# Swapping side chains on a minibinder for a Frankia amidase

The target is N-acetylmuramoyl-L-alanine amidase from Frankia tisae.

Target sequence: MTPTLYPPARLRPVRNTSGLMIQPTRGLIAHVQVGTGSLFGWFDNAASQVSSHLWLSRNGDFEQYVPFDQRAWAQAAGNPYWISCECEGYETEDYTPVQITRLAELFNWGMREFGWKGEITDSPNGYGLGTHRMGGQAWGGHS

Starting 65-residue binder: MKKFDKFQSLAFVLAILDSGRKLSPREIRRLVSALDYFMSNGYSSDIEDIVEEVFARVEEIRRRR

Modelled complex:
């Protein structure tokens, strides 16, 4: 049984989503939000043409915008294969200790529930925990 | 720019430890590199908080396994 929701997350569905994911998903891509505050309004705006599955605040709170069986618009050709999480903050600042812990918990949960490999990768053809830059030019320019 | 990579590395290491497997020598170097980056870049109060959280989490995992 493959879950579609992350239990700790506040569910806030957005309209920027498309077809079904290709199962099993390859892993998780963590993104720098390059900003603060929830992304719900931006992702529920059809004109933005971007979204992610999850958002992780500096305080360790998750919002979920796209069910895990549907494609978010976070990594172009990678959209069918990778779950995405936007991490609140900027490229040039330290992330909070709780953000580190919550991201670790999410990845560990995905290893259990989706069979994600316990690997870190910088290749769009890899598996496990990936980075934004491996997908080239991301929707909305987030790193 | 590289801070996010180090943040991600710490999260990855914690996830692997929580899964019950040992870190490989390469993964240990990744952890050390991330901690060294933060210490070298002058965010000492943030580093103490990060290290404290990581060690508290590691101890929690060890007690539950």
């Amino acid at each position: 049984m493959t879950p579609t929701l992350y239990p700790p997350a506040r569910l806030r569905p957005v309209r920027n989503t498309s077809g079904l994911m290709i199962q099993p998903t390859r892993g998780l891509i963590a993104h720098v939000q390059v900003g603060t505050g929830s992304l719900f309004g931006w992702f529920d705006n059809a004109a933005s043409q971007v979204s992610s599955h999850l958002w992780l605040s500096r305080n360790g709170d998750f919002e979920q915008y796209v069910p895990f069986d549907q494609r978010a618009w976070a990594q172009a050709a990678g959209n069918p294969y990778w779950i995405s999480c936007e991490c609140e903050g900027y490229e040039t600042e330290d992330y909070t200790p709780v953000q580190i812990t919550r991201l670790a918990e999410l990845f560990n949960w995905g290893m259990r529930e989706f069979g994600w490999k316990g690997e870190i990768t910088d290749s769009p053809n890899g598996y496990g925990l990936g980075t934004h830059r491996m997908g080239g030019q991301a929707w909305g320019g987030h790193s | 720019m590289k801070k996010f990579d180090k943040f991600q590395s710490l999260a990855f290491v914690l996830a692997i430890l929580d899964s019950g497997r040992k870190l490989s020598p390469r993964e240990i170097r990744r952890l050390v590199s991330a901690l060294d980056y933060f210490m070298s870049n002058g965010y000492s109060s943030d580093i103490e908080d990060i290290v404290e959280e990581v060690f508290a989490r590691v101890e929690e995992i060890r007690r539950r396994r």

Every structure and outcome here is a computed prediction, and none rests on a binding measurement.

## S9N+E27M+E53Q

Binder S9 grazed target I120, E27 grazed target G118, and E53 had no lasting contact. The mutant behaved in the model as a severely compromised binder. It had no reliable pose, and such light contacts did not explain the loss.

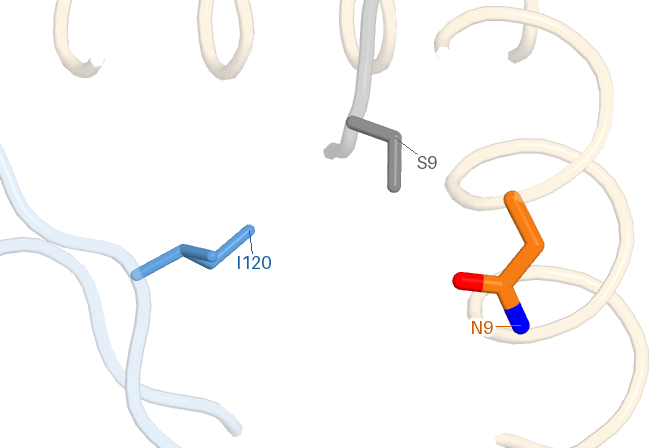
S9N near target I120, overlaid on the baseline pose, with the old side chain gray, the new one orange and target residues blue. These views use one predicted model apiece and draw its polar contacts as dashes; some don't hold up in repeat predictions, and the text doesn't count them.

## K3D+D18I

Binder K3 lay against target T92 and E93 and formed a salt bridge with D94, while D18 brushed target N108. Predicted binding was far weaker than the baseline's, with no dependable placement. Putting a negative charge beside two acidic target residues may have contributed.

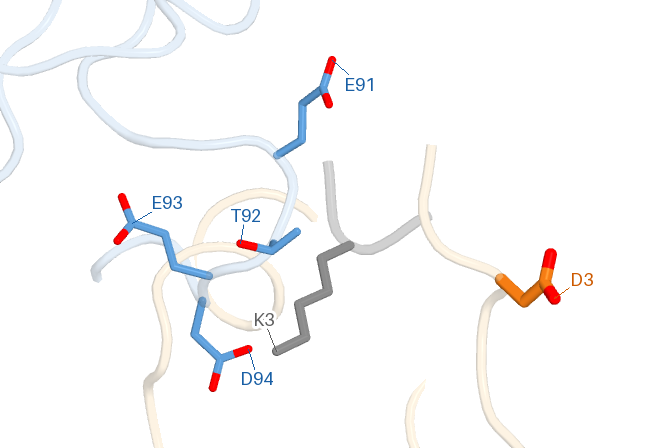
K3D beside target E91, T92, E93 and D94, overlaid on the baseline pose.

## F4M+F7L+E53K

Binder F4 nestled against target A30, H31, V32, C87 and Y95, and F7 against target C87, Y95, Q99, I100 and L103. E53 made no regular contact. With these swaps in place, computed affinity was much lower and the pose uncertain. Removing both rings may have loosened this particular fit.

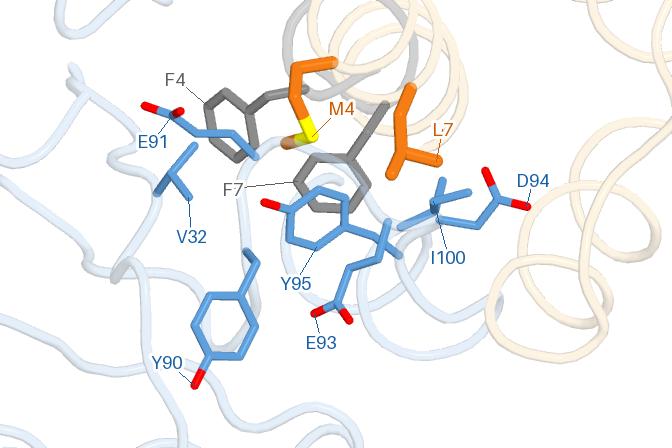
F4M+F7L near target V32, Y95 and I100, overlaid on the baseline pose.

## F12N+I16H

Binder F12 covered target F107, G118, E119, I120 and L129, and I16 met target M111 and G118. Expected affinity fell sharply, and no clear binding mode emerged. Two polar replacements probably suited this largely greasy patch poorly.

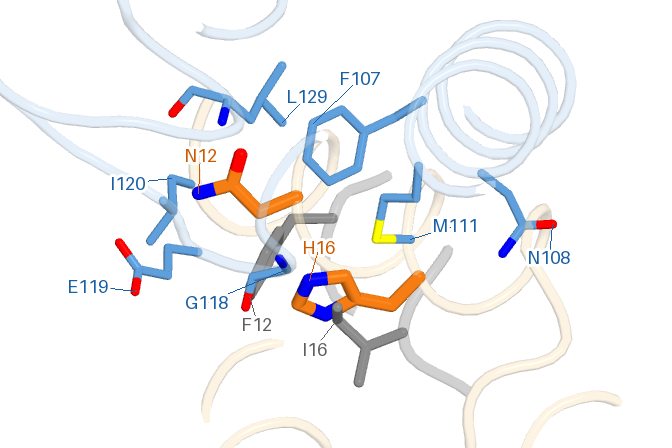
F12N+I16H near target F107, M111 and I120, overlaid on the baseline pose.

## F12Y+A15L+R57Y

Besides F12, this mutant changed binder A15, which sat against target A104 and F107 and hydrogen-bonded through the backbone to N108. R57 had no steady partner. The model gave a badly weakened binder of uncertain placement. Tyrosine kept the ring, so crowding by L15 was one plausible cause.

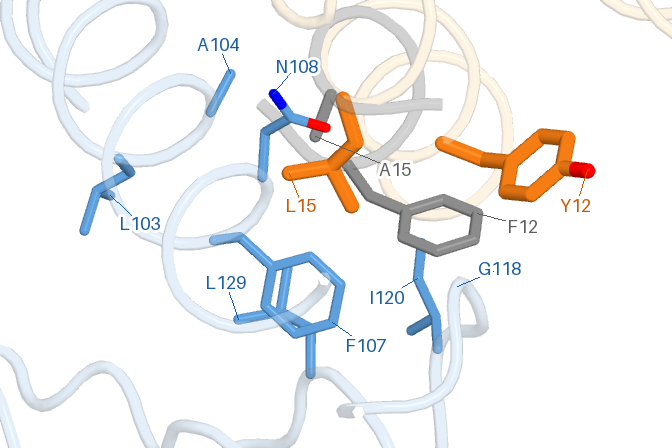
F12Y+A15L among target A104, F107, N108 and I120.

## Q8L+I16Q+F38R

Binder Q8 hydrogen-bonded to the backbone of target G130, I16 leaned on target M111, and F38 skimmed target D94. Modelled binding was far below the baseline's, without a trustworthy pose. Leucine could not supply that hydrogen bond, and glutamine made position 16 polar, so either might have hurt.

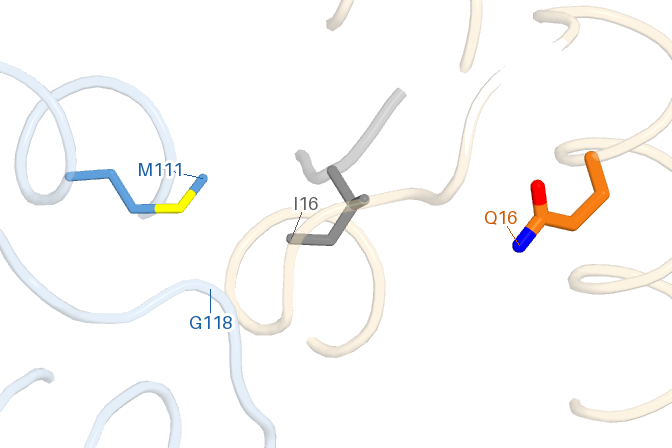
I16Q beside target M111 and G118, overlaid on the baseline pose.

## F7L+E53A

Only binder F7, lodged by target Y95, I100 and L103, had a steady place at the interface. After both swaps, predicted affinity was much lower and the pose unresolved. Leucine may have filled the ring's space poorly in this arrangement, though E53A could also have mattered.

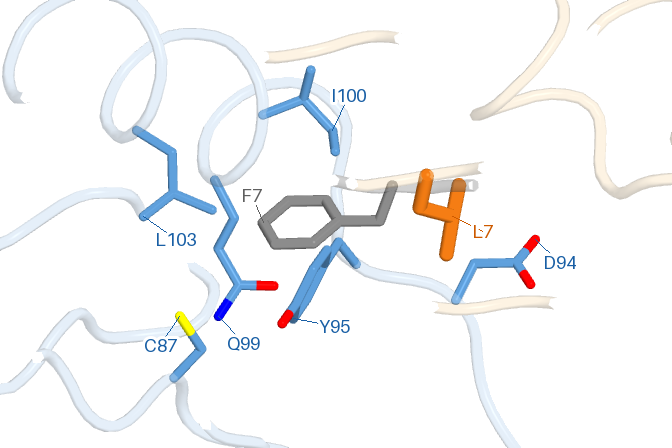
F7L among target C87, Y95, I100 and L103.

## R21Y+R30K+E53F

Binder R21 hydrogen-bonded to the backbone of target G118, R30 rested on target I120, and E53 lacked a stable contact. Computed affinity dropped steeply, leaving no credible pose. Losing both arginines may have loosened the hold on this target loop.

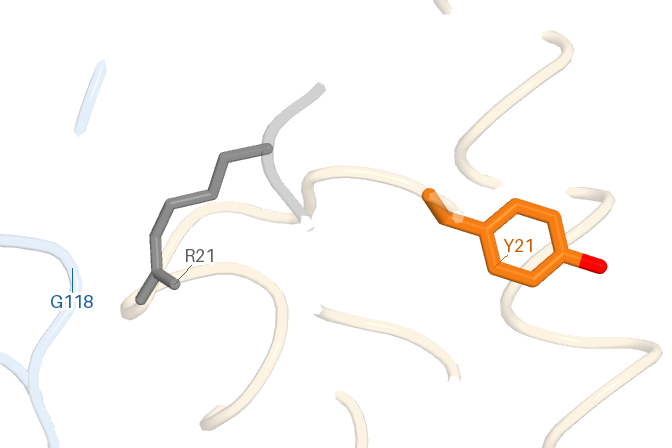
R21Y beside target G118, overlaid on the baseline pose.

## F7A+F12N

Binder F7 occupied the target's Y95 and I100 patch, and F12 its F107 and I120 patch. The mutant came out as a much poorer predicted binder that the model could not place with confidence. Stripping hydrophobic surface from both spots at once was the likely cost.

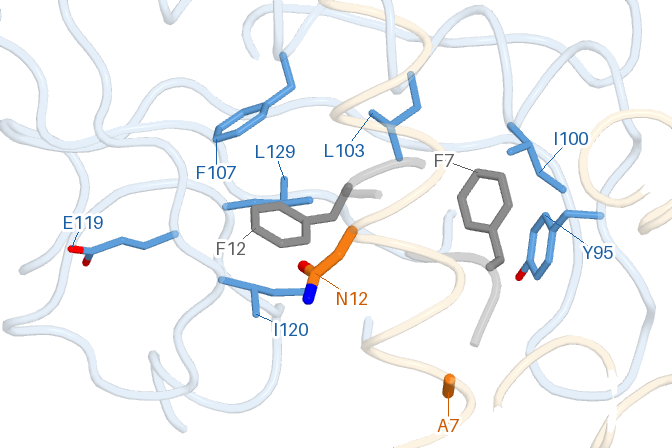
F7A+F12N near target Y95, I100, F107 and I120, overlaid on the baseline pose.

## D5N+L14W+A15Y+S19W

Binder D5 formed a salt bridge with target R133, L14 and A15 flanked target A104, and S19 grazed target N108 and M111. Expected binding was far weaker than the baseline's, with no settled pose. Three bulky rings may have held the binder away from the target helix, and the charge pair was gone too.

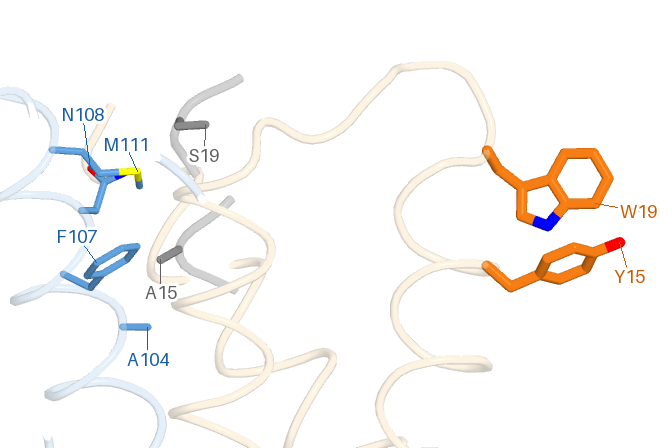
A15Y+S19W facing target A104, F107, N108 and M111, overlaid on the baseline pose.

## F4I+Q8D+A11V

Binder F4 lay by target V32 and Y95, Q8 bonded to the target's G130 backbone, and A11 met target L103 and A104. With all three changed, modelled affinity was much lower and the placement doubtful. The shorter, charged D8 may have lost the hydrogen bond, but no swap was tested alone.

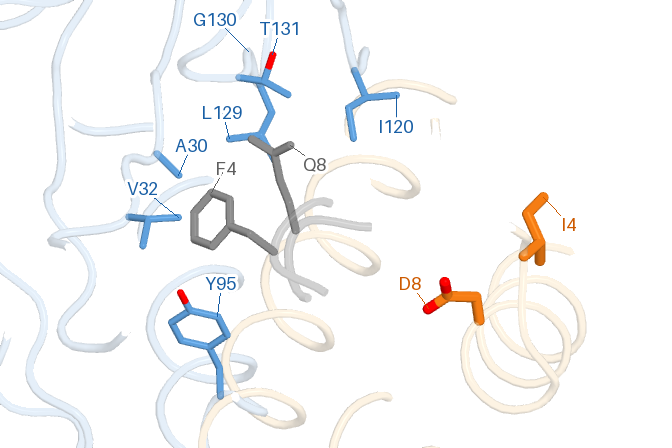
F4I+Q8D near target V32, Y95 and G130, overlaid on the baseline pose.

## F7Y+I50L+R57S

Binder F7 sat by target Y95 and L103, I50 touched target P97 and I100, and R57 had no persistent contact. Predicted affinity fell a long way, and no convincing pose remained. One possibility was that tyrosine's hydroxyl fitted badly in mostly nonpolar surroundings.

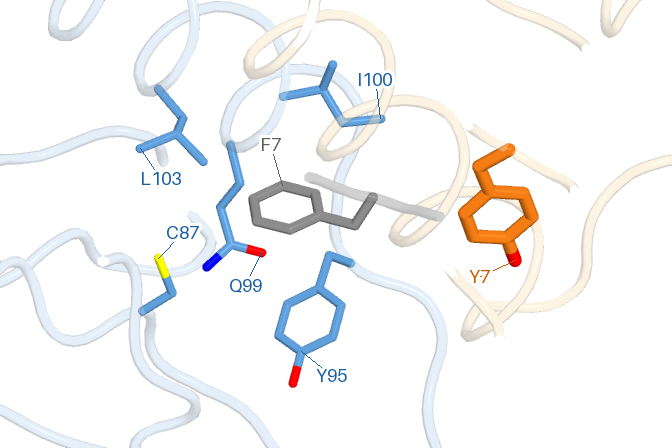
F7Y among target C87, Y95, I100 and L103, overlaid on the baseline pose.

## K3R+F4L+I50L

Binder K3 paired with target D94, F4 sat by target V32 and Y95, and I50 met target P97 and I100. The mutant behaved in the model as a greatly improved binder and became the baseline.

L4 now lay against target I120 and D122, R3 brushed target D122, T131 and R133, and L50 kept isoleucine's partners. Binder F7 left target C87 and Q99 and gained D94. Binder L14 reached target T101, R30 bonded to the target's G118 backbone, and D5 lost its salt bridge.

The changed partners suggested that the start of the first helix had found a better seat. I50L had also appeared in the previous mutant, so it was no guarantee of a gain.

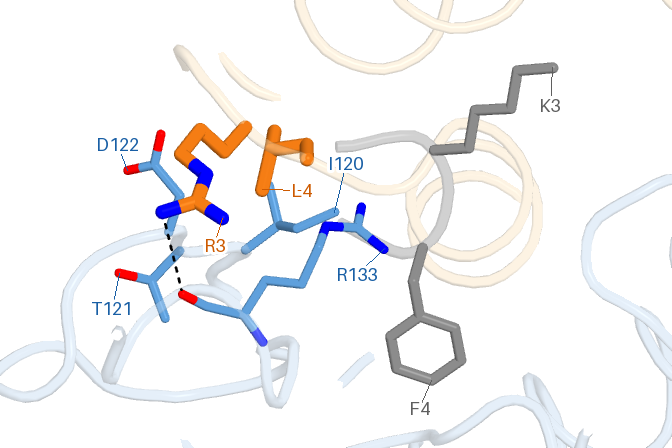
F4L+K3R near target I120, D122 and R133, with the old binder overlaid on the new pose.

## D18L+R21P

In the new baseline, binder D18 only skimmed target N108, and R21 skimmed target M111 and G118. Computed binding was far weaker, and the pose became unreliable. Those faint contacts explained little, although proline might have distorted the loop after the first helix.

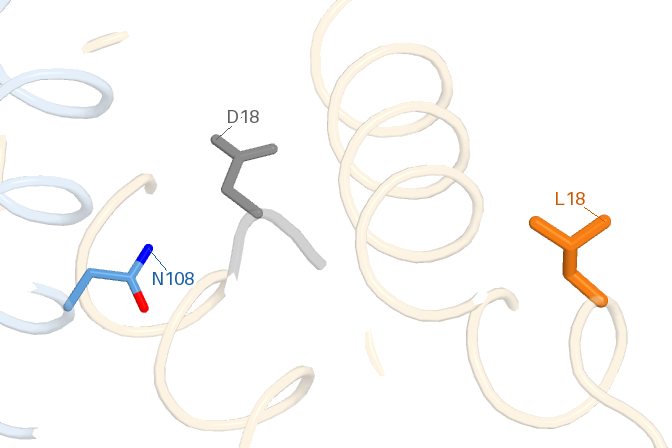
D18L beside target N108, overlaid on the baseline pose.

## A11V+I47L

Binder A11 now made only glancing contact with target I100, L103 and A104, while I47 rested on target P97 and I100. With both swaps, predicted affinity was higher, and they were carried forward.

V11 pressed against all three of alanine's neighbors plus target L129, and L47 added target D94. Binder L14 traded target T101 for I100, R30 traded its hydrogen bond for contact with target I120, and F12 left target F107.

Valine plausibly filled a hydrophobic gap, though it shared the result with I47L. Its earlier showing had come with different partner swaps, before the helix shifted.

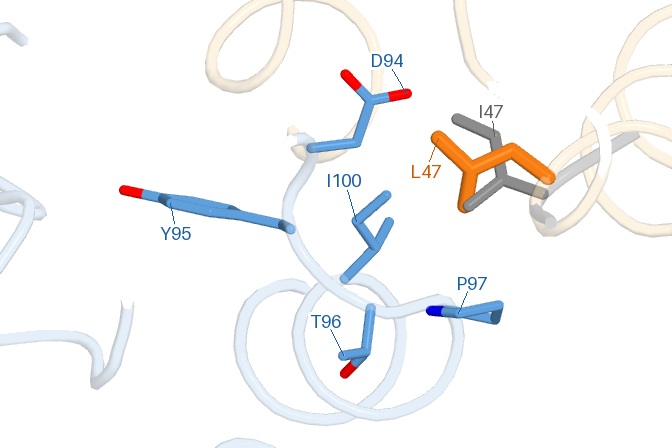
I47L beside target D94, P97 and I100.

## M1S+F7A+F12W+D18N

Binder M1 touched target I120, F7 met target D94, Y95 and I100, F12 lay along target G118 to I120, and D18 grazed target N108. Modelled affinity rose, making this the next baseline.

W12 kept phenylalanine's contacts and added a hydrogen bond to the target's G118 backbone. A7 retained only target Y95, S1 brushed target R133 and S143, and N18 still grazed N108. Binder D46 gained target P97, S44 exchanged a hydrogen bond to target D94 for close contact, and R30 left target I120.

Tryptophan offers both a broad ring and an NH donor, which may have helped, though four swaps shared the gain. The ring at position 7 was evidently dispensable in this setting.

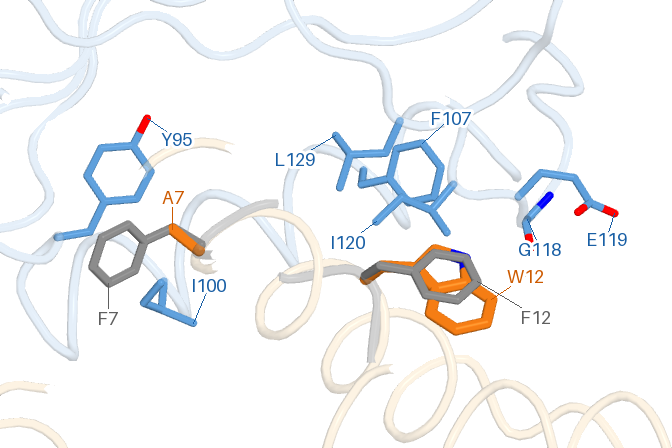
F12W+F7A among target Y95, I100, G118 and I120.

## S9V+Y43N

Binder S9 lightly touched target I120, as Y43 did target D94. The model rated this mutant a severely compromised binder.

V9 still only grazed I120, and N43 had no steady partner. Binder L47 gained target I100 while L14 lost it, and S44 lost its backbone hydrogen bond to target D94. Tyrosine may have helped shape that binder loop, but these small changes did not fully explain the drop.

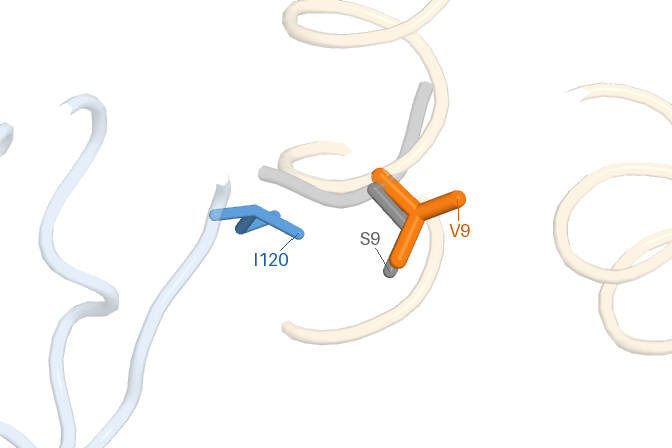
S9V beside target I120.

## K6Q+V11I+I16F+L50F

Binder K6 formed a salt bridge with target D94, and V11 sat among target I100, L103, A104 and L129. I16 met target M111 and G118, and L50 met target P97 and I100. Expected binding was weaker than the baseline's.

Q6 made no lasting contact, I11 added target Y95, and both phenylalanines kept the old partners. Binder S1 and L4 reached target E91, and L14 reached T101. Meanwhile, binder A15, S44 and D46 lost their packing against target F107, D94 and P97, respectively. The missing charge pair, or extra bulk nudging the helices, could have been responsible.

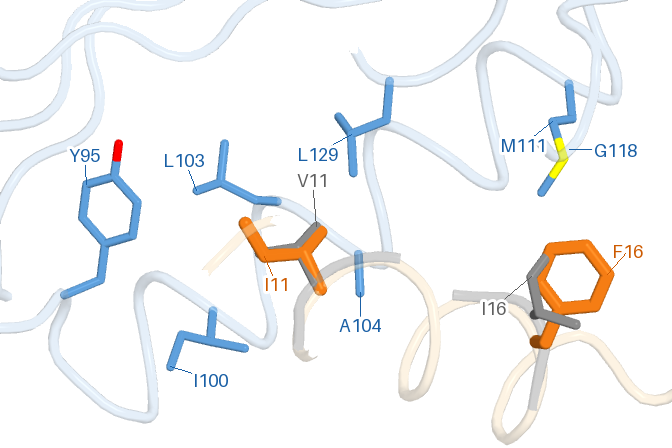
V11I+I16F among target Y95, I100, L103, M111 and L129.

## What this target wants from a binder

The best design combined K3R+F4L+I50L, A11V+I47L and M1S+F7A+F12W+D18N. It had a confident modelled interface and far stronger predicted binding than the start.

Final binder: SKRLDKAQSLVWVLAILNSGRKLSPREIRRLVSALDYFMSNGYSSDLEDLVEEVFARVEEIRRRR

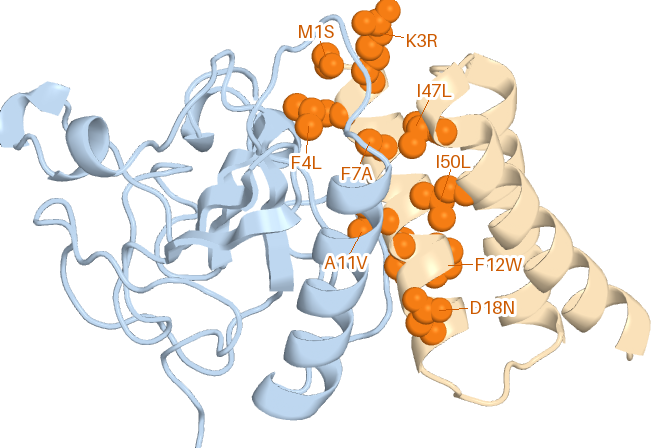
The final complex, with the target pale blue, the binder pale orange and side chains that differ from the start as orange spheres.

The predictions favor a hydrophobic face on the binder's first helix. L10, V11 and L14 together covered target I100, L103, A104 and L129, with small A7 against target Y95 and A15 against target A104 and F107. They also favor a large ring with a hydrogen-bond donor at binder position 12, along target G118 to I120, and a nonpolar side chain at 16 by target M111. From the third helix, binder L47 and L50 covered target P97.

Around that core, the favored design matched charges, pairing binder K6 with target D94 and a restored D5 with target R133. Binder R3 bonded to the target's T92 backbone, Q8 lay against target I120, L129 and T131, and S44 held target D94 through a backbone hydrogen bond.

The predictions argue against an acid at binder position 3, asparagine at 12, polar residues at 16, bulk at 15, proline at 21 and neutralizing K6. Each warning came from swaps made in combination, so all are tentative. As F7A and A11V showed, the same swap could belong to a predicted loss in one setting and a gain in another.